# Designing a nanobody against a Pseudomonas PepSY domain-containing protein

The target, a PepSY domain-containing protein from Pseudomonas: MIEVKDAVKVAKAAANDFLGQEMALNDLMLEEVELDPDNNTWAITLGFNVPNPNKLQRIGAALSGEIFSRKYKTFIIDAQTGEFRSMKIREI

The starting nanobody, with both chains numbered sequentially: QVQLQESGGGLVQPGGSLRLSCAASGSVSRVLLYGWYRQPPGKQREWVATITRSDNTRYADSVKGRFAISRDNAKNTVYLQMNDLKPEDTAVYYCNALARGGDSWGQGTQVTVSS

Backbone model:
Amino acid sequence: MIEVKDAVKVAKAAANDFLGQEMALNDLMLEEVELDPDNNTWAITLGFNVPNPNKLQRIGAALSGEIFSRKYKTFIIDAQTGEFRSMKIREI
Amino acid sequence: QVQLQESGGGLVQPGGSLRLSCAASGSVSRVLLYGWYRQPPGKQREWVATITRSDNTRYADSVKGRFAISRDNAKNTVYLQMNDLKPEDTAVYYCNALARGGDSWGQGTQVTVSS
Repeated sequence: MIEVKDAVKVAKAAANDFLGQEMALNDLMLEEVELDPDNNTWAITLGFNVPNPNKLQRIGAALSGEIFSRKYKTFIIDAQTGEFRSMKIREI
Repeated sequence: QVQLQESGGGLVQPGGSLRLSCAASGSVSRVLLYGWYRQPPGKQREWVATITRSDNTRYADSVKGRFAISRDNAKNTVYLQMNDLKPEDTAVYYCNALARGGDSWGQGTQVTVSS
């Protein structure tokens, strides 16, 4: 059985393994945590910034903070074994 | 930033009960969940219990059926009810708040179960 901080570590590793190859994960942050007692899983939502090419062209270099979009992914971690089960898209 | 202050520790006989409180202040709306941890003498800090925003709870095997975590959102306070206390429960107990930017810890409260 694992505790929540173990689940967060597994989720961050999964984010790097499955997403880090295709995109830079800037400002990777824990955004939401929930326990599903029926399935005995942690739902760990991580957020990160990705470059937003449409806004880069609009502003030039002056407003670099607006050149990123925030993406969210939810990682389902087995609460007993700590195994990464799945990744779900969560958009706002 | 979240500040945590534990209280309610003390000396208790085996089989006794104690209720710990953890008052949270500051950016409490950013807290994702709360937990209790303990550090027995000469040992590493270990997890005890967790409560989520949806009031789902989880316990370490060593305390299941004896301890209960709860909270009062109106008071921003987290509780740990400890029943059937054993000498092995002697430790400094710490409250933890896990938020987006990391976690926050209280300073701890001593619980001593004297046989």

All structures and outcomes here are computed, so every statement about binding is a prediction from a modelled interface, not a measurement.

## CDR1 and other contacts with the target's strands

What happens when the binder takes p.Leu32Phe, p.Leu33Phe and p.Arg58Phe together?

Result: The trio is expected to hurt greatly. In CDR1, Leu32 normally lies against target Leu30, Glu31 and Glu32, and Leu33 against target Val4 and Val33. Arg58, in CDR2, rests on target Met1, Leu35, Trp42 and Ala79 and makes hydrogen bonds nearby. The variant has no reliable modelled pose. Three rigid rings may crowd the interface, but none can be blamed individually.

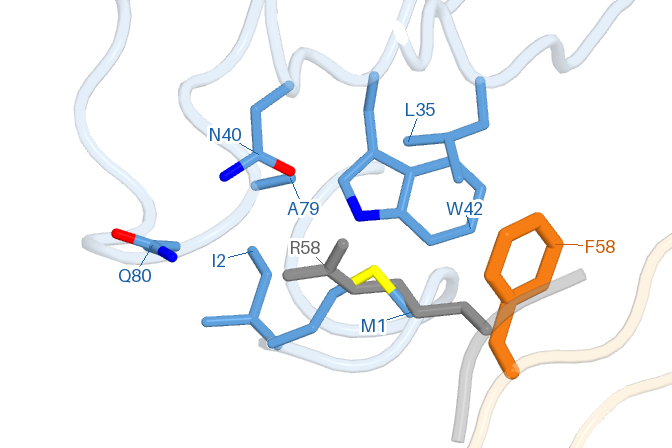
Binder p.Arg58Phe near target Met1, Leu35 and Trp42, with the old side chain gray, the new one orange and target residues blue. The close-ups each come from a single predicted structure, whose polar contacts are dashed; some don't hold up in repeat predictions, and the text doesn't count them.

How does the starting design fare with p.Leu33Met, p.Arg58Lys and p.Asn96Leu?

Result: These are expected to hurt severely, and the complex cannot be modelled with confidence. Methionine stays hydrophobic and lysine stays positive, but leucine cannot make the hydrogen bond from CDR3 Asn96 to target Lys5. Which mutation matters most is unresolved.

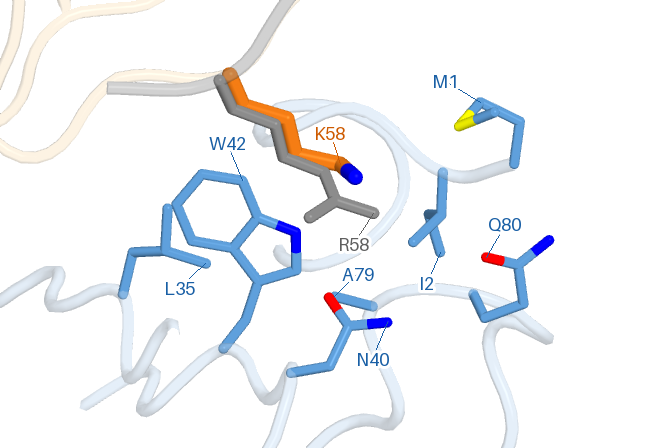
Binder p.Arg58Lys beside target Leu35, Asn40, Trp42 and Ala79.

What about p.Leu32Ile, p.Asn96Lys and p.Arg100Tyr?

Result: This set is expected to hurt badly, with no dependable pose. Tyrosine cannot keep the salt bridge from CDR3 Arg100 to target Glu31, lysine brings a like charge toward target Lys5, and isoleucine reshapes the contact with target Leu30. Any of these could contribute.

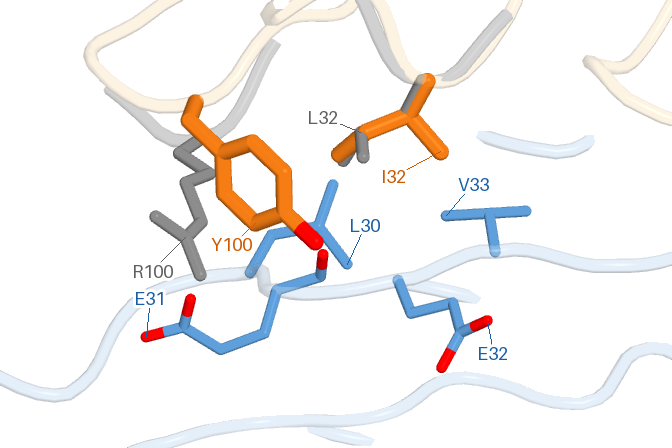
Binder p.Leu32Ile and p.Arg100Tyr, overlaid on the earlier pose, near target Leu30 and Glu31.

What does p.Leu33Ser do on its own?

Result: It is expected to hurt greatly, leaving the binder's placement uncertain. Serine is small and polar, so it would give up much of leucine's contact with target Val4 and Val33. The starting design seems to depend on that packing.

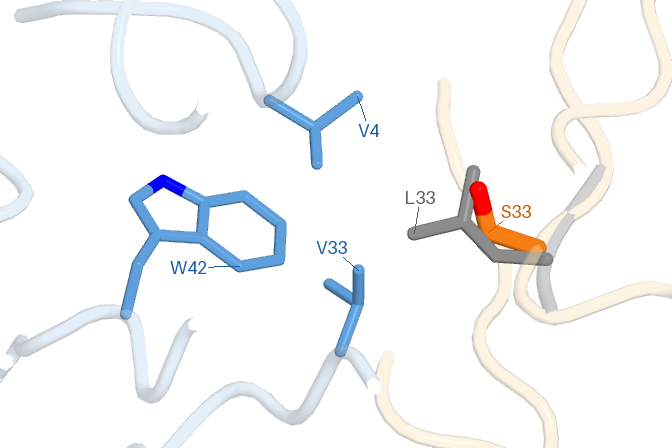
Binder p.Leu33Ser, overlaid on the earlier pose, near target Val4 and Val33.

How does the pair p.Leu32Tyr and p.Leu33Ile compare with the starting design?

Result: The pair is expected to hurt. Tyr32 keeps leucine's partners, adds target Val33 and hydrogen-bonds to the backbone of target Glu31, while Ile33 still meets both target valines. However, the binder shifts, and its Ser54 loses a hydrogen bond to target Glu34. Local gains may come at the cost of fit elsewhere.

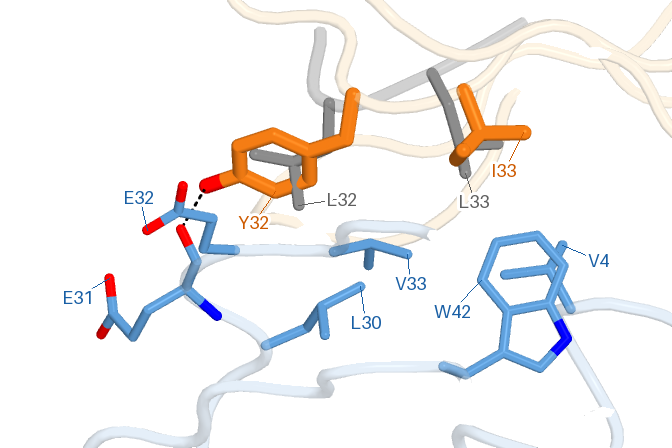
Binder p.Leu32Tyr and p.Leu33Ile beside target Val4, Leu30, Glu31 and Val33.

What follows from p.Leu32Arg alone?

Result: The mutation is expected to hurt heavily, and no trustworthy pose emerges. Although target Glu31 and Glu32 offer opposite charges, leucine lies against these residues and target Leu30. Its compact, nonpolar shape probably suits that surface better than a long, charged chain.

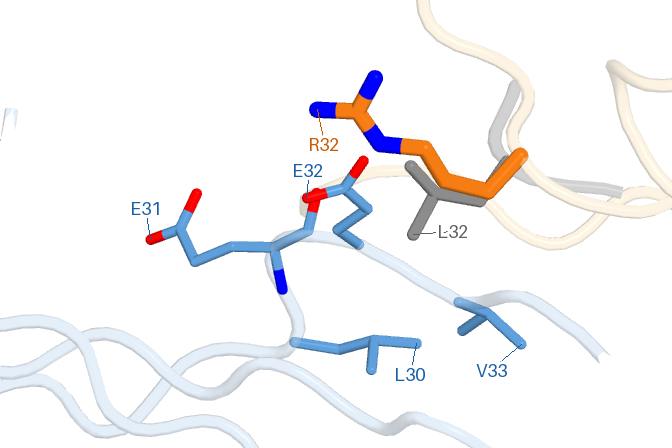
Binder p.Leu32Arg, overlaid on the earlier pose, near target Leu30, Glu31 and Glu32.

And p.Leu33Glu at the neighbouring position?

Result: This is also expected to hurt greatly, with no settled pose. A carboxylate would replace leucine against target Val4 and Val33, which probably cannot compensate for stripping away its water. The starting design remains the running best.

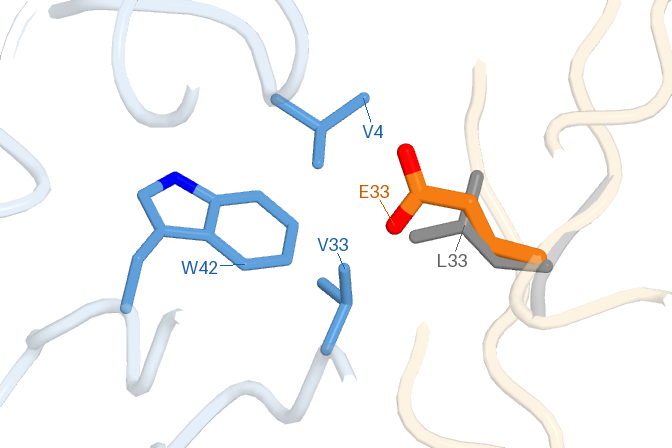
Binder p.Leu33Glu, overlaid on the earlier pose, near target Val4, Val33 and Trp42.

## CDR2 at target Glu34, and the CDR3 loop

What do p.Thr52Arg and p.Thr57Val do in CDR2?

Result: Together they are expected to hurt severely, and the pose becomes unreliable. Binder Thr52 both touches and hydrogen-bonds to target Glu34, whereas Thr57 only grazes target Leu35. Arginine may be too long for threonine's place, though the valine's effect is not separated out.

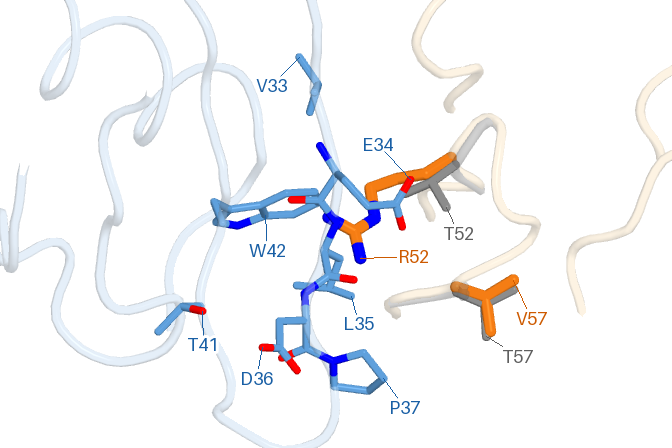
Binder p.Thr52Arg and p.Thr57Val, overlaid on the earlier pose, near target Glu34 and Leu35.

How does CDR3 respond to p.Ala99Leu and p.Gly101Asp?

Result: The pair is expected to help, and this variant becomes the running best. Leu99 only brushes target Leu30, as alanine does, but Asp101 rests against target Met29, which glycine hardly reaches. Binder Arg100 trades its packing on target Glu31 for a backbone-to-backbone hydrogen bond with target Leu30. Binder Ser54 gains a backbone hydrogen bond to target Glu34, and Asp61 meets target Met1. The loop may sit better, through either mutation or both.

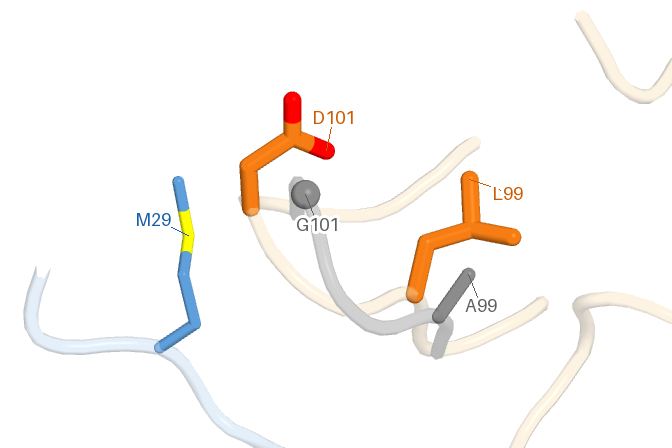
Binder p.Gly101Asp and p.Ala99Leu beside target Met29.

With those two carried forward, what is the effect of p.Thr52Arg and p.Ser54His?

Result: They are expected to hurt greatly, and no convincing pose is found. Both replace small hydroxyl side chains that hydrogen-bond to target Glu34. Arg52 again accompanies a lost pose, which casts suspicion on it, but it is never tested alone.

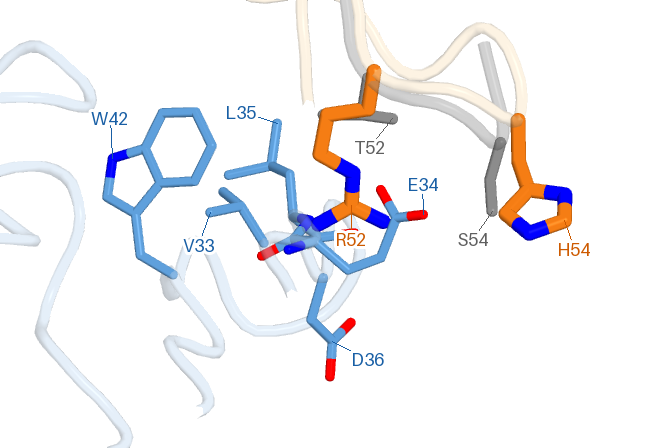
Binder p.Thr52Arg and p.Ser54His, overlaid on the earlier pose, near target Glu34 and Asp36.

What if those positions take p.Thr52Ile and p.Ser54Lys instead?

Result: This combination is expected to hurt. Ile52 lies against target Val33 and Glu34 but has no hydroxyl to offer, and Lys54 makes no lasting target contact. Binder Arg53 picks up a salt bridge to target Glu34, while Asn56 leaves target Pro37 and Leu98 leaves target Val4. One new charge pair apparently cannot replace the lost hydrogen bonds and packing.

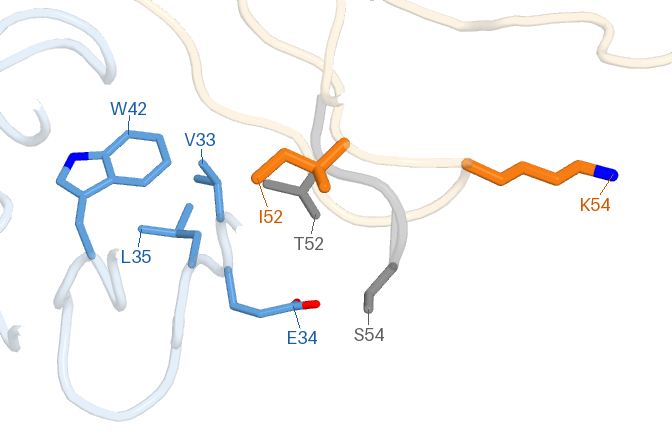
Binder p.Thr52Ile and p.Ser54Lys near target Val33 and Glu34.

Back in CDR3, how do p.Asn96Thr and p.Leu99Tyr fare?

Result: They are expected to hurt substantially. The shorter Thr96 loses the hydrogen bond to target Lys5, and Tyr99 still only skims target Leu30. Binder Thr52 gains contact with target Leu35, but Asn56 loses target Pro37. These modest changes do not readily explain so large a drop.

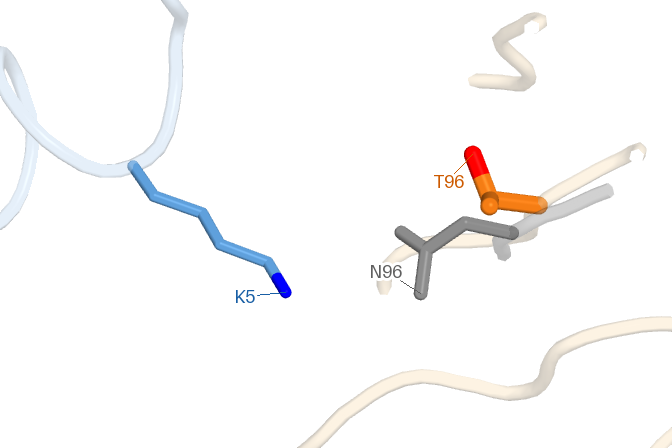
Binder p.Asn96Thr near target Lys5.

## Around target Trp42, Lys5 and Glu34

What does p.Arg58Leu do to the running best?

Result: It is expected to help, and it is carried forward. Leucine keeps the contacts with target Met1, Leu35 and Trp42, while giving up arginine's hydrogen bonds to target Asn40 and the backbones of target Ile2 and Ala79. Binder Thr52 gains target Leu35, though Asp61 loses target Met1 and Asn96 loses its bond to target Lys5. This single mutation suggests that a hydrophobic fit here is worth more than those polar contacts.

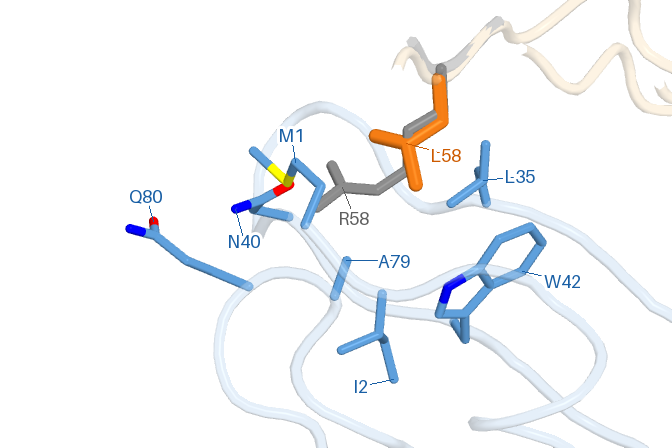
Binder p.Arg58Leu against target Met1, Leu35 and Trp42.

Does p.Asp103Glu make a difference in CDR3?

Result: It is expected to leave binding about the same, so the running best keeps Asp103. Either acid forms a salt bridge with target Lys5, whose flexible side chain can probably absorb the extra length. Binder Leu33 also picks up contact with target Val33, without evident benefit.

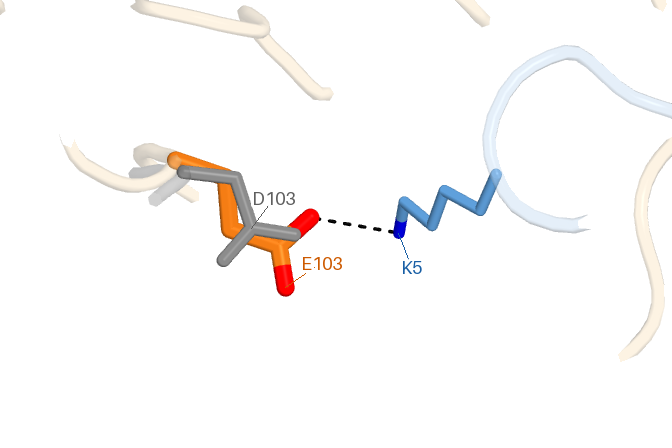
Binder p.Asp103Glu beside target Lys5.

What comes of combining p.Leu33Phe, p.Ser54Asn and p.Tyr59Arg?

Result: The three are expected to hurt greatly. Binder Leu33, now lying against target Val4 and Trp42, gives way to a ring touching target Val4, Lys5 and Val33. Asn54 loses serine's hydrogen bonds to target Glu34, and position 59 stays marginal at target Met1. Binder Asn96 regains its bond to target Lys5, but Thr52 lets go of target Glu34 and Leu32 of target Glu31. The weakened hold on Glu34 is a plausible cause.

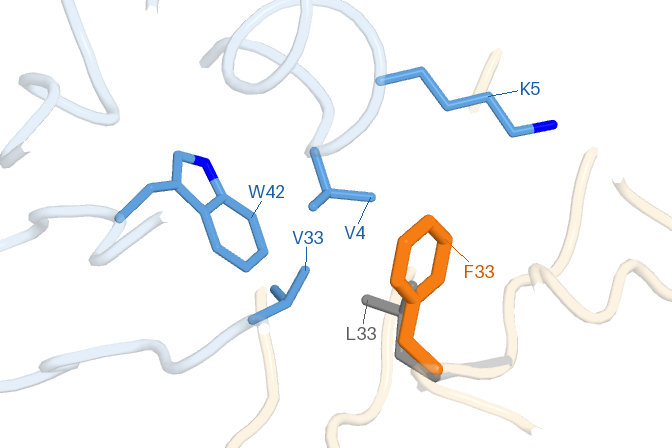
Binder p.Leu33Phe among target Val4, Lys5, Val33 and Trp42.

How does the running best respond to p.Arg30Ser, p.Leu33Ser and p.Ser54Arg?

Result: This set is expected to help, and all three are kept. Arg54 retains the backbone hydrogen bond to target Glu34, lies against that residue and forms a salt bridge with it. Binder position 30 has no stable target contact before or after. Ser33 only grazes target Val4 and Val33, while binder Leu98 gains contact with the latter. The mutation p.Leu33Ser, so costly in the starting design, is tolerated here, perhaps because other contacts now compensate. No mutation can take sole credit.

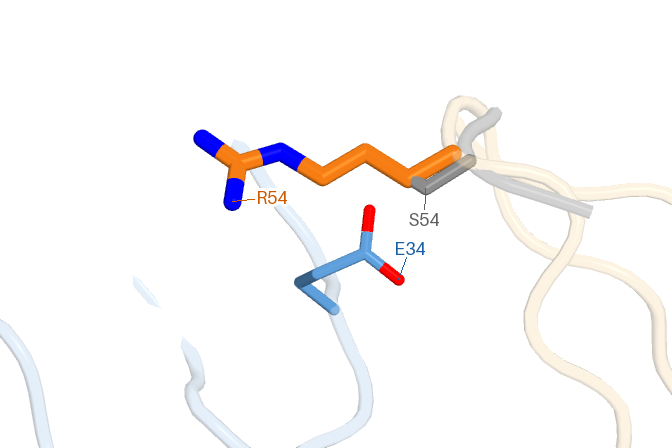
Binder p.Ser54Arg beside target Glu34.

What is the effect of p.Thr50Phe in CDR2?

Result: It is expected to hurt badly and is not kept. Threonine touches target Trp42, and phenylalanine adds target Val4 and Val33. Yet binder Trp47 loses target Ile2, and Arg54 loses its backbone hydrogen bond to target Glu34. The ring may wedge the surfaces apart despite touching more residues.

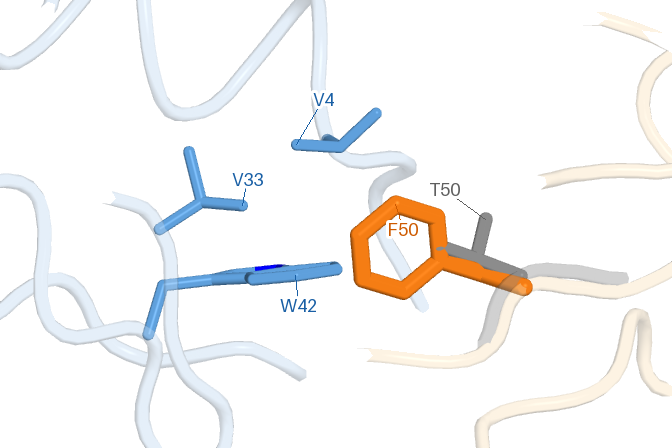
Binder p.Thr50Phe among target Val4, Val33 and Trp42.

## What this target wants from a binder

The best design carries p.Arg30Ser, p.Leu33Ser, p.Ser54Arg, p.Arg58Leu, p.Ala99Leu and p.Gly101Asp. It has a confidently modelled interface and is predicted to bind far better than the starting nanobody.

Its sequence: QVQLQESGGGLVQPGGSLRLSCAASGSVSSVLSYGWYRQPPGKQREWVATITRRDNTLYADSVKGRFAISRDNAKNTVYLQMNDLKPEDTAVYYCNALLRDGDSWGQGTQVTVSS

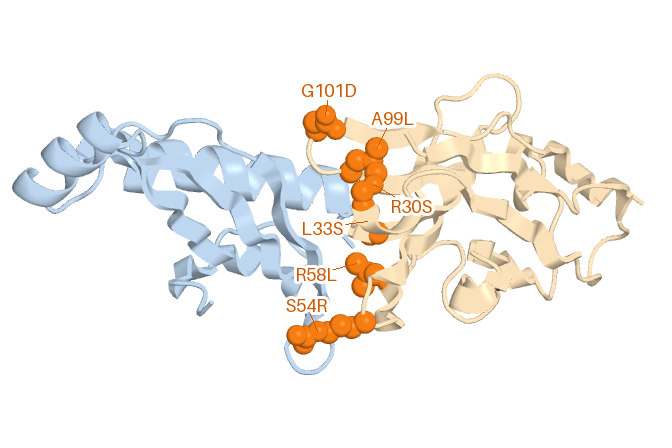
The final complex, with the target pale blue, the binder pale orange and side chains that differ from the start as orange spheres.

The predictions favor aliphatic side chains on the target's nonpolar surfaces: binder Leu58 on target Met1, Leu35 and Trp42, and binder Leu32 on target Leu30 and Glu31. Binder Leu98 covers target Val4, Leu30 and Val33, while framework Tyr37 and Trp47 hold the target's N-terminus, though these three are never varied.

They also favor well-placed polar partners. Binder Thr52, Arg54 and Asn56 surround target Glu34, binder Arg100 pairs with target Glu31, and either acid at binder position 103 serves target Lys5.

They disfavor a bulky ring at binder position 50, arginine at 32 and glutamate at 33, and every variant that replaces Thr52 fares worse. Serine at 33 is tolerated only alongside the other retained mutations. Extra contacts or opposite charges appear worthwhile only when the rest of the interface stays seated.